# Fitting an antibody to a zinc metallopeptidase

This site on a neutral zinc metallopeptidase from Pseudomonadota poses a mixed chemical problem. Acidic side chains, a cluster of histidines and an arginine lie beside exposed hydrophobic groups. A binder has to cover the greasy parts while compensating polar groups for the water it displaces.

The target sequence: MLYETAPTAEDILGLAEACIARLPQQMRTAADAVRIIVEDYAEDEILDEMKIQDALELSGLYSGVPLIHESVTHPSIQQPLVYLYRLPILFEWAARGDVTLDELVAHVTIHEYGHHFGWSDEEMHRLLDSMD

The starting antibody Fv: VH: QVQLVQSGAEVKKPGASVKVSCKASGYNFLKGQINWMRQAPGQGLEWMGWIVPSNGLTTYADKFQGRVTFTLDTSISTAYMELSRLRSDDTAVYYCAREISSFGGRGGFDIWGQGTLVTVSS VL: DVVMTQSPLSLPVTLGQPASISCRSSQSLLLSSYGNYLHWYLQKPGQSPQLLIYEVSNRYSGVPDRFSGSGSGTDFTLKISRVEAEDVGVYYCMQAGLLSSTFGQGTKLEIK

Co-folded model of the target and the binder:
């Protein structure tokens, strides 16, 4: 009974927030500025703009001005947003067959936060490894 | 030893079907995906699709949709690929491969079978 | 589908010299979730392919440190700092998507 026990948007959000709470203390003030939104799929307008033909291929999205590009003359007035797309995440969880949902959500979340912080792939690997 | 061992070479007539086996050993077969590729003589690699041993979920490349079927026998840690309505341009070496799990998403294929030559000739 | 284009398709190189292989995707791999990663394989003559580099820049176990990968978005590069005789074969890049994966055409590296 997949849908009787299927993780909800609240479940996904809770896993993502637990992941962010484990970031090193020096990152937490900047991380608190980012809002996480969980939706079932990206909107058609977003998929069209990104030239993505199948909604299942987009599990997350960062929308905002990365910290390294903010300036005193043009400060960001947009709250940085991380979108997590529930159904693509659940499909990938089933398609991988070798990870837990919390590991997958952590990976997607850190990847999108990496756009805000300007993290390299190596930095993201270290953060995920430290979270176990 | 982690390995994938495939069935032996086959010679088929146009219109027939072929079923290639891929037996896993040395790791938990239920973890991860099995991917199938082929390589025509003198040509590059072509991805055909994947199957997830733990739940049976499959995806097939568009080119093969309707002609290829992936199946499993988990009791003997074996994956199968069946290609139907064979044509002469299906002559190729067919490979199975295991995908590694990684931080960055879909990892590479770290363990490959030895390949199975399928020859389709009239 | 994502199309992967390799260049050059044929790469004669002198032993001990560097080599570089380019791979370009028809779509940015940055915009996908983490499921559209770029990997490199070597197929030595008469053998099955073997994984060299996964997720753009990570060397697989046992791969010598003279191999390195780099790139992002649409443009990716495999470099061999000093070519050895055992490096002969065909190199493939591959993007790994959730619903499909695509190989480049292959680059045949030969010792001249």
């Amino acid at each position: 009974m997949l849908y009787e026990t299927a993780p909800t948007a609240e479940d996904i959000l809770g896993l993502a927030e637990a992941c962010i709470a484990r970031l090193p203390q020096q990152m937490r003030t900047a991380a608190d500025a980012v809002r996480i939104i969980v939706e079932d799929y990206a909107e058609d307008e977003i998929l069209d703009e990104m030239k993505i033909q199948d909604a299942l291929e987009l599990s997350g999205l960062y929308s905002g001005v990365p910290l390294i590009h903010e300036s005193v003359t043009h400060p960001s007035i947009q709250q940085p947003l991380v979108y997590l797309y529930r159904l693509p995440i659940l499909f990938e969880w089933a398609a991988r067959g070798d990870v837990t949902l919390d590991e997958l959500v952590a990976h997607v979340t850190i990847h999108e936060y990496g756009h805000h912080f300007g993290w390299s792939d190596e930095e993201m690997h270290r953060l995920l490894d430290s979270m176990d | 030893q982690v390995q994938l061992v495939q069935s032996g070479a086959e010679v088929k007539k146009p219109g027939a079907s072929v079923k290639v086996s891929c037996k896993a050993s040395g790791y938990n077969f239920l973890k991860g995906q099995i991917n199938w590729m082929r390589q025509a003589p003198g040509q590059g690699l072509e991805w055909m699709g994947w199957i997830v041993p733990s739940n049976g979920l499959t995806t097939y490349a568009d080119k093969f949709q309707g002609r290829v079927t992936f199946t499993l026998d988990t009791s003997i840690s074996t994956a199968y690929m069946e290609l139907s309505r064979l044509r002469s341009d299906d002559t190729a070496v067919y490979y199975c491969a295991r995908e590694i799990s990684s931080f960055g998403g879909r990892g590479g294929f770290d363990i490959w079978g030895q390949g199975t030559l399928v020859t389709v000739s009239s | 589908d994502v199309v992967m284009t390799q260049s050059p398709l044929s790469l004669p190189v002198t032993l001990g010299q560097p080599a570089s292989i380019s791979c370009r995707s028809s779509q940015s791999l940055l915009l996908s979730s983490y499921g559209n990663y770029l990997h490199w394989y070597l197929q030595k003559p008469g053998q099955s392919p073997q994984l060299l580099i996964y997720e753009v820049s990570n060397r697989y176990s046992g791969v010598p440190d003279r191999f390195s990968g780099s790139g992002s978005g649409t443009d990716f590069t495999l470099k061999i700092s000093r070519v050895e005789a055992e490096d002969v074969g065909v190199y493939y890049c591959m993007q790994a998507g959730l619903l499909s994966s695509t190989f480049g055409q292959g680059t045949k590296l030969e010792i001249k």

All structures here are modeled, and the effects on binding are estimates that no experiment has tested. Each round is compared with the reference, the best design so far. Numbering is sequential along each chain; antibody residues carry VH or VL, and unprefixed residues belong to the target.

## VH Lys31 to Glu

What does reversing a charge in CDR-H1 do? It is predicted to weaken binding greatly. The lysine only brushes Gly97 and Asp98, and the mutant cannot be placed reliably. Repulsion between the new glutamate and Asp98 is a plausible cause.

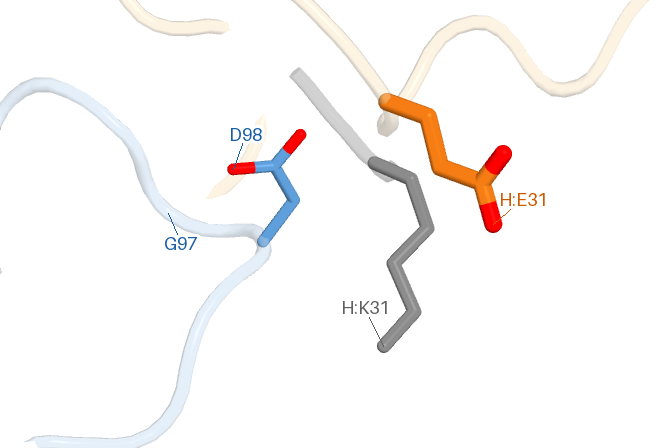
VH Lys31 to Glu near Gly97 and Asp98, with the old side chain gray, the new one orange and target residues blue. Here and below, any dashes link polar atoms that lie close in one sampled model; the discussion ignores those that don't recur across predictions.

## VH Phe103 to Pro

How does proline fare in CDR-H3? The design ranks lower. The phenylalanine lies against His107, Met124, His125 and Leu128, and its backbone hydrogen-bonds to His107. The mutant's pose is uncertain, but proline restricts the backbone and removes its amide hydrogen, which may distort the loop.

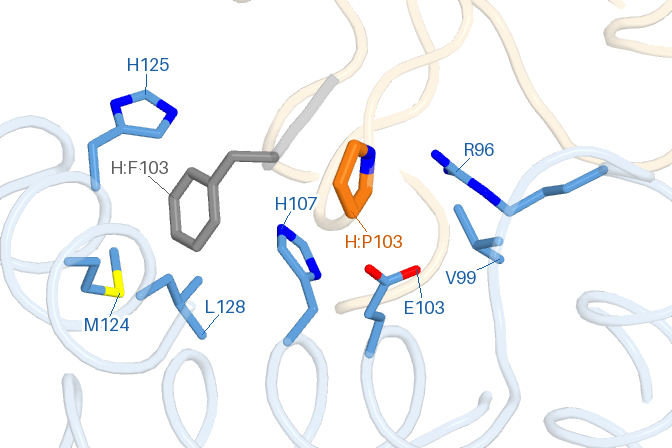
VH Phe103 to Pro, laid onto the earlier pose near His107, Met124, His125 and Leu128.

## VL Leu98 to Tyr

Does an aromatic ring suit this CDR-L3 position? Tyrosine is expected to reduce affinity sharply. The leucine rests on Phe91 and Glu92 while its backbone bonds to Glu57. No dependable pose emerges for tyrosine, which may be too bulky for the space.

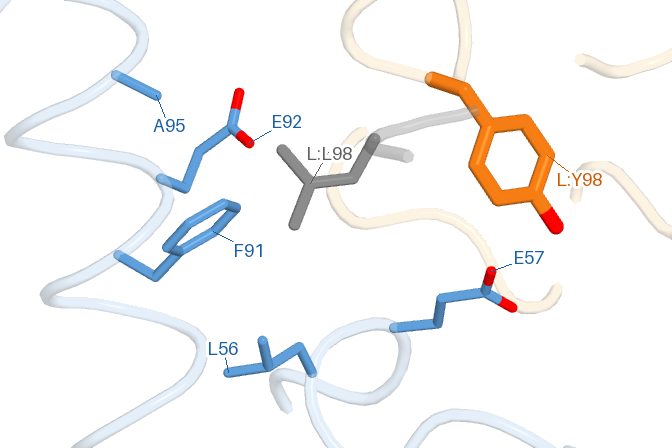
VL Leu98 to Tyr beside Glu57, Phe91 and Glu92.

## VH Ser101 to Glu and VL Leu99 to Lys

What if each chain gains a charge? The pair is predicted to destabilize the complex severely. The serine hydrogen-bonds to Arg96 and Asp98, and the leucine covers Asp54, Glu57 and Phe91. Opposite charges are within reach of both replacements, yet the model finds no convincing fit. Either mutation could be responsible.

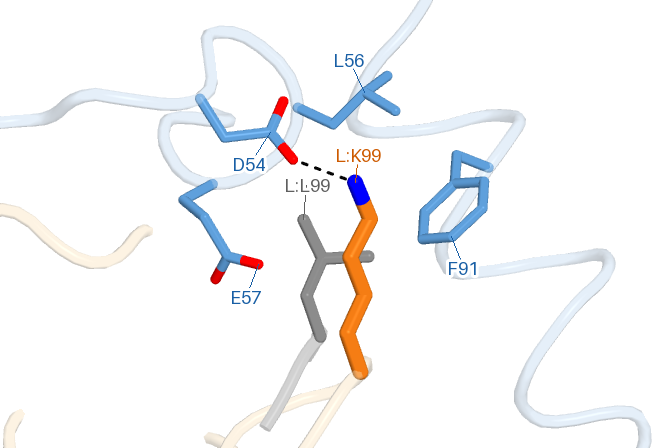
VL Leu99 to Lys among Asp54, Leu56, Glu57 and Phe91.

## VL Gly35 to Glu and VL Tyr37 to Arg

How does CDR-L1 respond to an acid and a base? Together they are predicted to strengthen binding, and this design becomes the reference. Neither original residue holds a steady contact. The glutamate now touches and hydrogen-bonds to His111, while the arginine forms a salt bridge with Glu92.

Elsewhere, VL Ser33 gains a bond to Ser59 and VH Gly105 loses one to Arg96. The gains apparently outweigh both that loss and the proximity of like charges: Asp121 near the glutamate and Arg96 near the arginine.

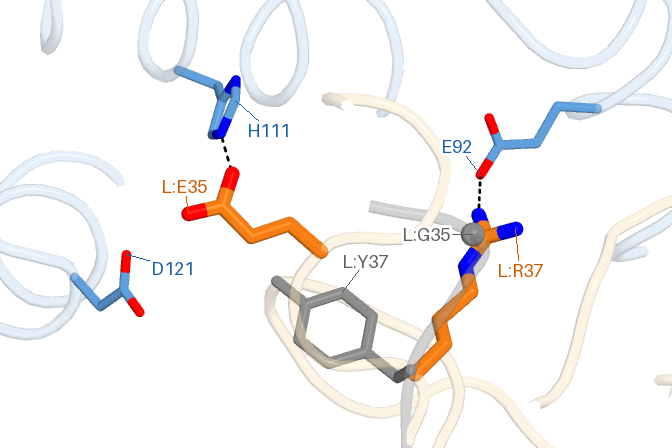
VL Gly35 to Glu and VL Tyr37 to Arg near Glu92, His111 and Asp121, with the old binder laid onto the new pose.

## VH Val52 to Lys and VH Gly104 to Pro

What follows from a longer side chain and a stiffer loop? The variant ranks far lower. In the reference, the valine sits against Ala95 and the glycine backbone bonds to His107. Crowding by lysine or strain from proline could explain the result, but there is no trustworthy pose to inspect.

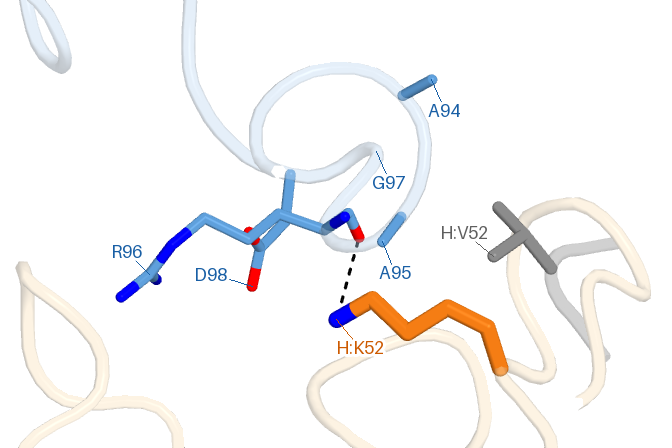
VH Val52 to Lys beside the target stretch from Ala94 to Asp98.

## VH Gly104 to Tyr, VL Ser32 to Met and VL Ser33 to Tyr

Does enlarging three small residues matter? Predicted binding is about the same, so the reference stays. The pose shifts, and VH Tyr104 merely grazes the target where glycine bonded to His107. VL Met32 trades a hydrogen bond to Glu112 for contact with Val108. VL Tyr33 gives up bonds to Glu57 and Ser59 to engage His107 and His111, while VL Glu35 loses His111. These exchanges seem to cancel.

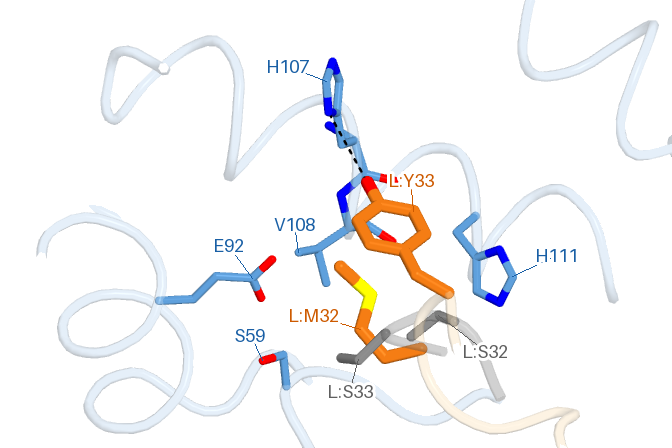
VL Ser32 to Met and VL Ser33 to Tyr near His107, Val108 and His111, with the old binder laid onto the new pose.

## VH Gly108 to Glu

What happens when this CDR-H3 glycine becomes acidic? The mutation is expected to reduce affinity. Neither residue steadily touches the target, though VL Ser33 loses bonds to Glu57 and Ser59. The effect looks indirect, and the contacts do not reveal its route.

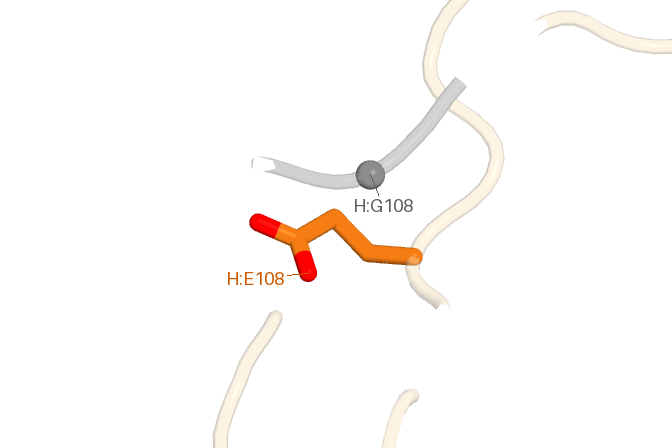
VH Gly108 to Glu, with no target residue close enough to draw.

## VH Val52 to Asn, VH Phe103 to Arg and VL Tyr60 to Phe

How does a more polar VH combine with one less hydroxyl in VL? The combination ranks lower. Asparagine replaces nonpolar contact at Ala95 with bonds to the backbone of Ala95 and Arg96. Arginine leaves His125 and Leu128 for a salt bridge with Asp129, and VL position 60 makes no lasting contact either way. Meanwhile, VH Lys31 loses Asp98 and VH Leu57 loses Ala94, which may offset the new bonds.

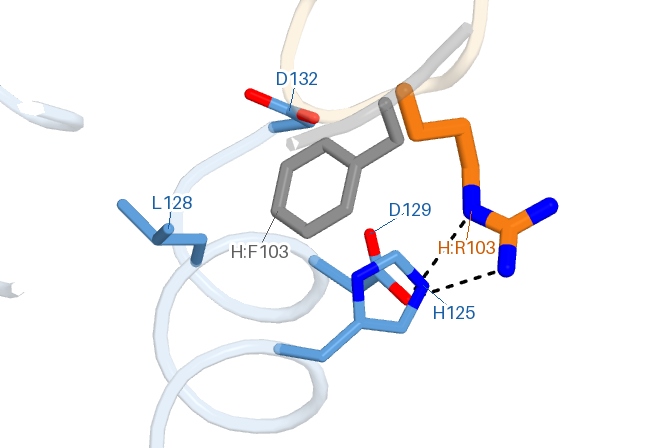
VH Phe103 to Arg near His125, Leu128 and Asp129.

## VH Val52 to Thr and VH Ser54 to Asn

Do two modest CDR-H2 mutations move the ranking? It is essentially unchanged, and neither is kept. Threonine preserves the contact with Ala95 and bonds to its backbone. Asparagine bonds to the backbone of Gly97, which serine only skimmed, while VL Ser33 loses its bond to Glu57. New hydrogen bonds may only repay the cost of shedding water.

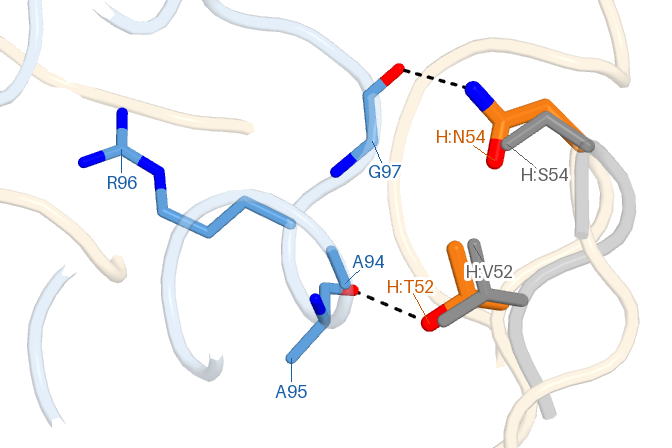
VH Val52 to Thr and VH Ser54 to Asn beside Ala95 and Gly97.

## VH Ile100 to Ala, VL Ser33 to Pro and VL Leu98 to Asp

What comes of altering three loops at once? Binding is predicted to weaken drastically, with no reliable pose. The isoleucine only grazes Asp98, but the serine bonds to Glu57 and Ser59, and the leucine covers Phe91 and Glu92. Removing the hydroxyl and putting an acid beside Glu92 are both plausible costs.

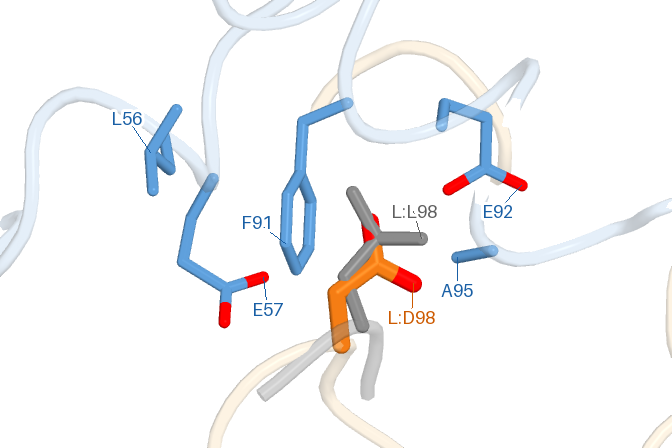
VL Leu98 to Asp near Glu57, Phe91 and Glu92.

## VH Asn55 to Asp and VL Ser33 to Asp

Can aspartates stand in for neutral polar residues? Here they rank far lower. The asparagine bonds to the backbone of Ala94, and the serine to that of Glu57 and Ser59. The mutant's placement is uncertain, but a charged aspartate side chain cannot donate a hydrogen bond to a backbone carbonyl, which may matter at either position.

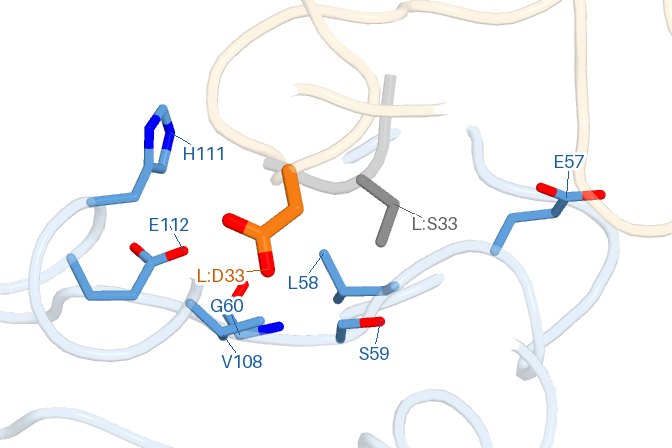
VL Ser33 to Asp near Glu57, Ser59 and Glu112.

## VH Val52 to Asn

What does this asparagine do alone? It is predicted to destabilize the complex greatly. It again bonds to the backbone of Ala95 and Arg96, and again VH Lys31 loses Asp98 and VH Leu57 loses Ala94. VL Gln27 picks up Lys51. Since designs with threonine fare better, a compact, beta-branched shape probably matters more here than hydrogen bonding.

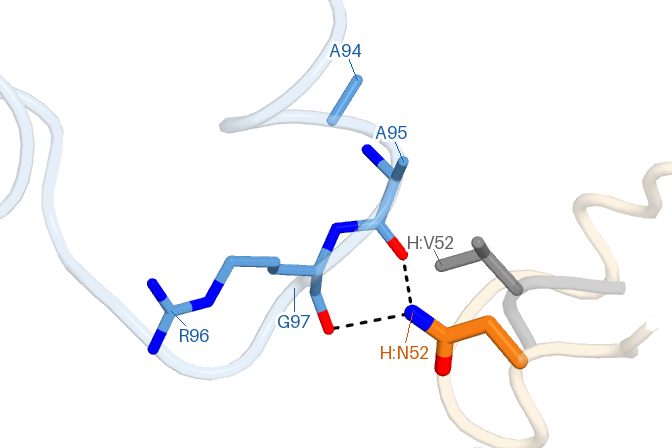
VH Val52 to Asn beside Ala94, Ala95 and Arg96.

## VH Val52 to Thr, VH Phe109 to Ser and VL Leu31 to His

How does threonine fare in different company? This trio is expected to enhance affinity and becomes the reference. Threonine again touches Ala95 and bonds to its backbone. Histidine exchanges leucine's contact with Ile52 for contact with Glu57 and a bond to that residue's backbone. VH position 109 has no steady contact before or after.

VL Leu98 also reaches Ala95, and VL Ser33 trades bonds to Glu57 and Ser59 for one to Gly60. No single mutation can take the credit.

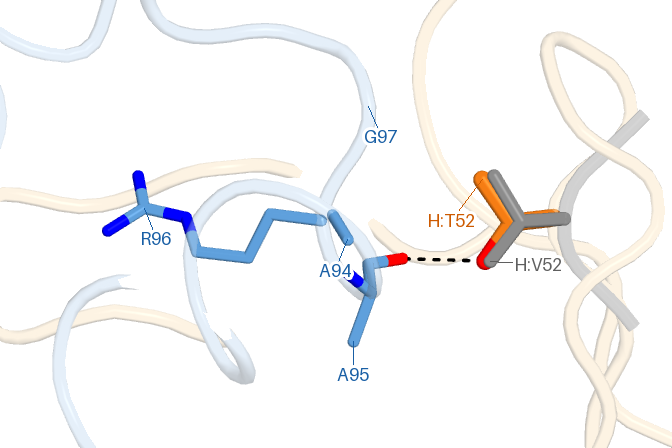
VH Val52 to Thr beside Ala94, Ala95 and Arg96.

## VH Phe103 to His

What about a smaller, polar ring in CDR-H3? Histidine is predicted to strengthen binding greatly and is carried forward. It makes no steady target contact, giving up phenylalanine's hold on His107, Met124, His125 and Leu128, while VH Arg106 settles against Arg96. The contacts do not explain so large a gain. They do suggest that proline's earlier penalty involved something other than lost packing.

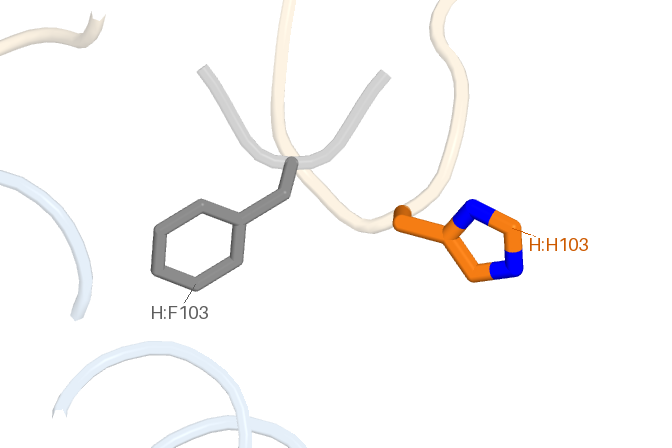
VH Phe103 to His, with the old binder laid onto the new pose and no target residue close enough to draw.

## VH Ile100 to Phe

Does a larger hydrophobe suit this position? The design ranks lower. Both side chains only brush Asp98. VL His31 gains contact with Met50 and VL Leu98 loses Ala95, so the ring may act by nudging neighboring loops.

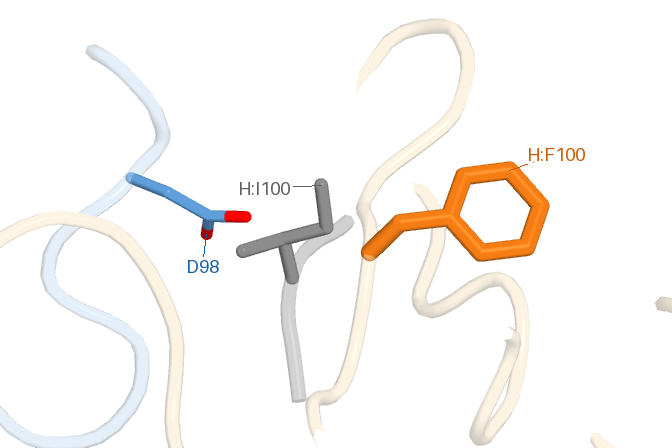
VH Ile100 to Phe near Asp98.

## VH Leu30 to Val and VH Leu57 to Ile

Are these aliphatic residues interchangeable? The swaps are predicted to weaken binding. Valine loses a faint contact with Gly97, and isoleucine keeps Ala94 but misses Phe91 and Ala95. As the pose shifts, VH Gln33 loses its packing against Ala95 and VH Trp50 leaves Phe91. New VL contacts with Leu61 and His115 apparently do not compensate.

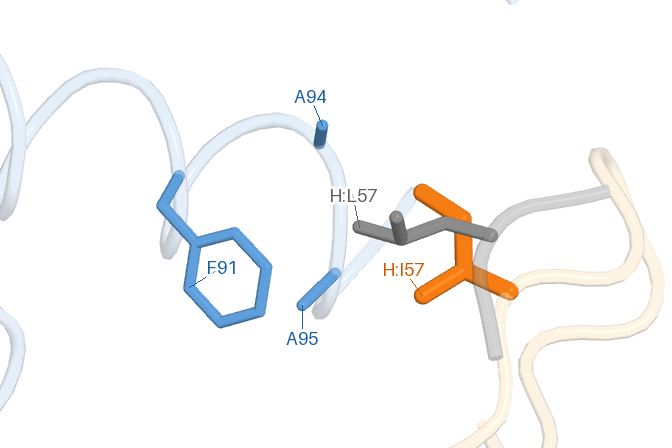
VH Leu57 to Ile near Phe91, Ala94 and Ala95.

## The resulting design

The best design combines VH Val52 to Thr, VH Phe103 to His and VH Phe109 to Ser with VL Leu31 to His, VL Gly35 to Glu and VL Tyr37 to Arg. It ranks far higher than the start, and its interface is predicted with confidence.

Its sequence: VH: QVQLVQSGAEVKKPGASVKVSCKASGYNFLKGQINWMRQAPGQGLEWMGWITPSNGLTTYADKFQGRVTFTLDTSISTAYMELSRLRSDDTAVYYCAREISSHGGRGGSDIWGQGTLVTVSS VL: DVVMTQSPLSLPVTLGQPASISCRSSQSLLHSSYENRLHWYLQKPGQSPQLLIYEVSNRYSGVPDRFSGSGSGTDFTLKISRVEAEDVGVYYCMQAGLLSSTFGQGTKLEIK

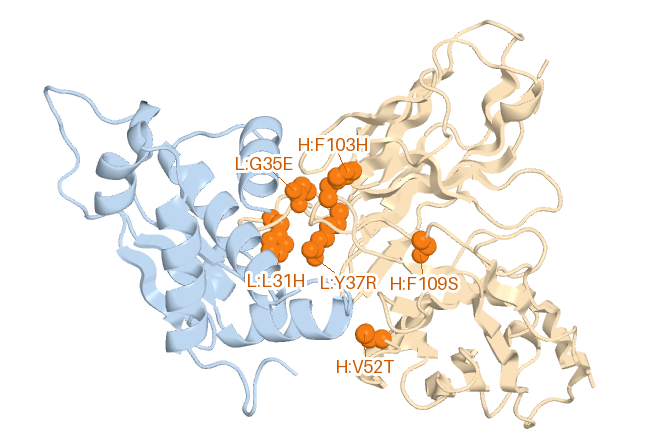
The whole complex, with the target pale blue, the binder pale orange and side chains that differ from the start as orange spheres.

## What this target wants

The predictions favor close hydrophobic cover around Phe91, Ala94 and Ala95, supplied by VH Trp50, VH Leu57, VL Leu98 and VL Leu99. Neutral polar side chains suit the adjoining backbone: VH Gln33, VH Asn55 and the beta-branched VH Thr52. The small VH Ser101 bridges Arg96 and Asp98.

In CDR-L1, the favored arrangement has VL His31 bonding to Glu57, VL Ser32 and VL Ser33 reaching Gly60 and Glu112, and VL Tyr34 covering Leu104 and Val108. VL Glu35 faces His107, His111 and His125, while VL Arg37 pairs with Glu92. In CDR-H3, histidine is preferred at VH position 103, for reasons that remain unclear.

The predictions disfavor an acid at VH position 31 or 108, asparagine at VH position 52, proline at VH position 103, and the aromatic replacements tried at VH position 100 and VL position 98. They also argue against giving up the snug fit around Ala94 and Ala95 for extra hydrogen bonds.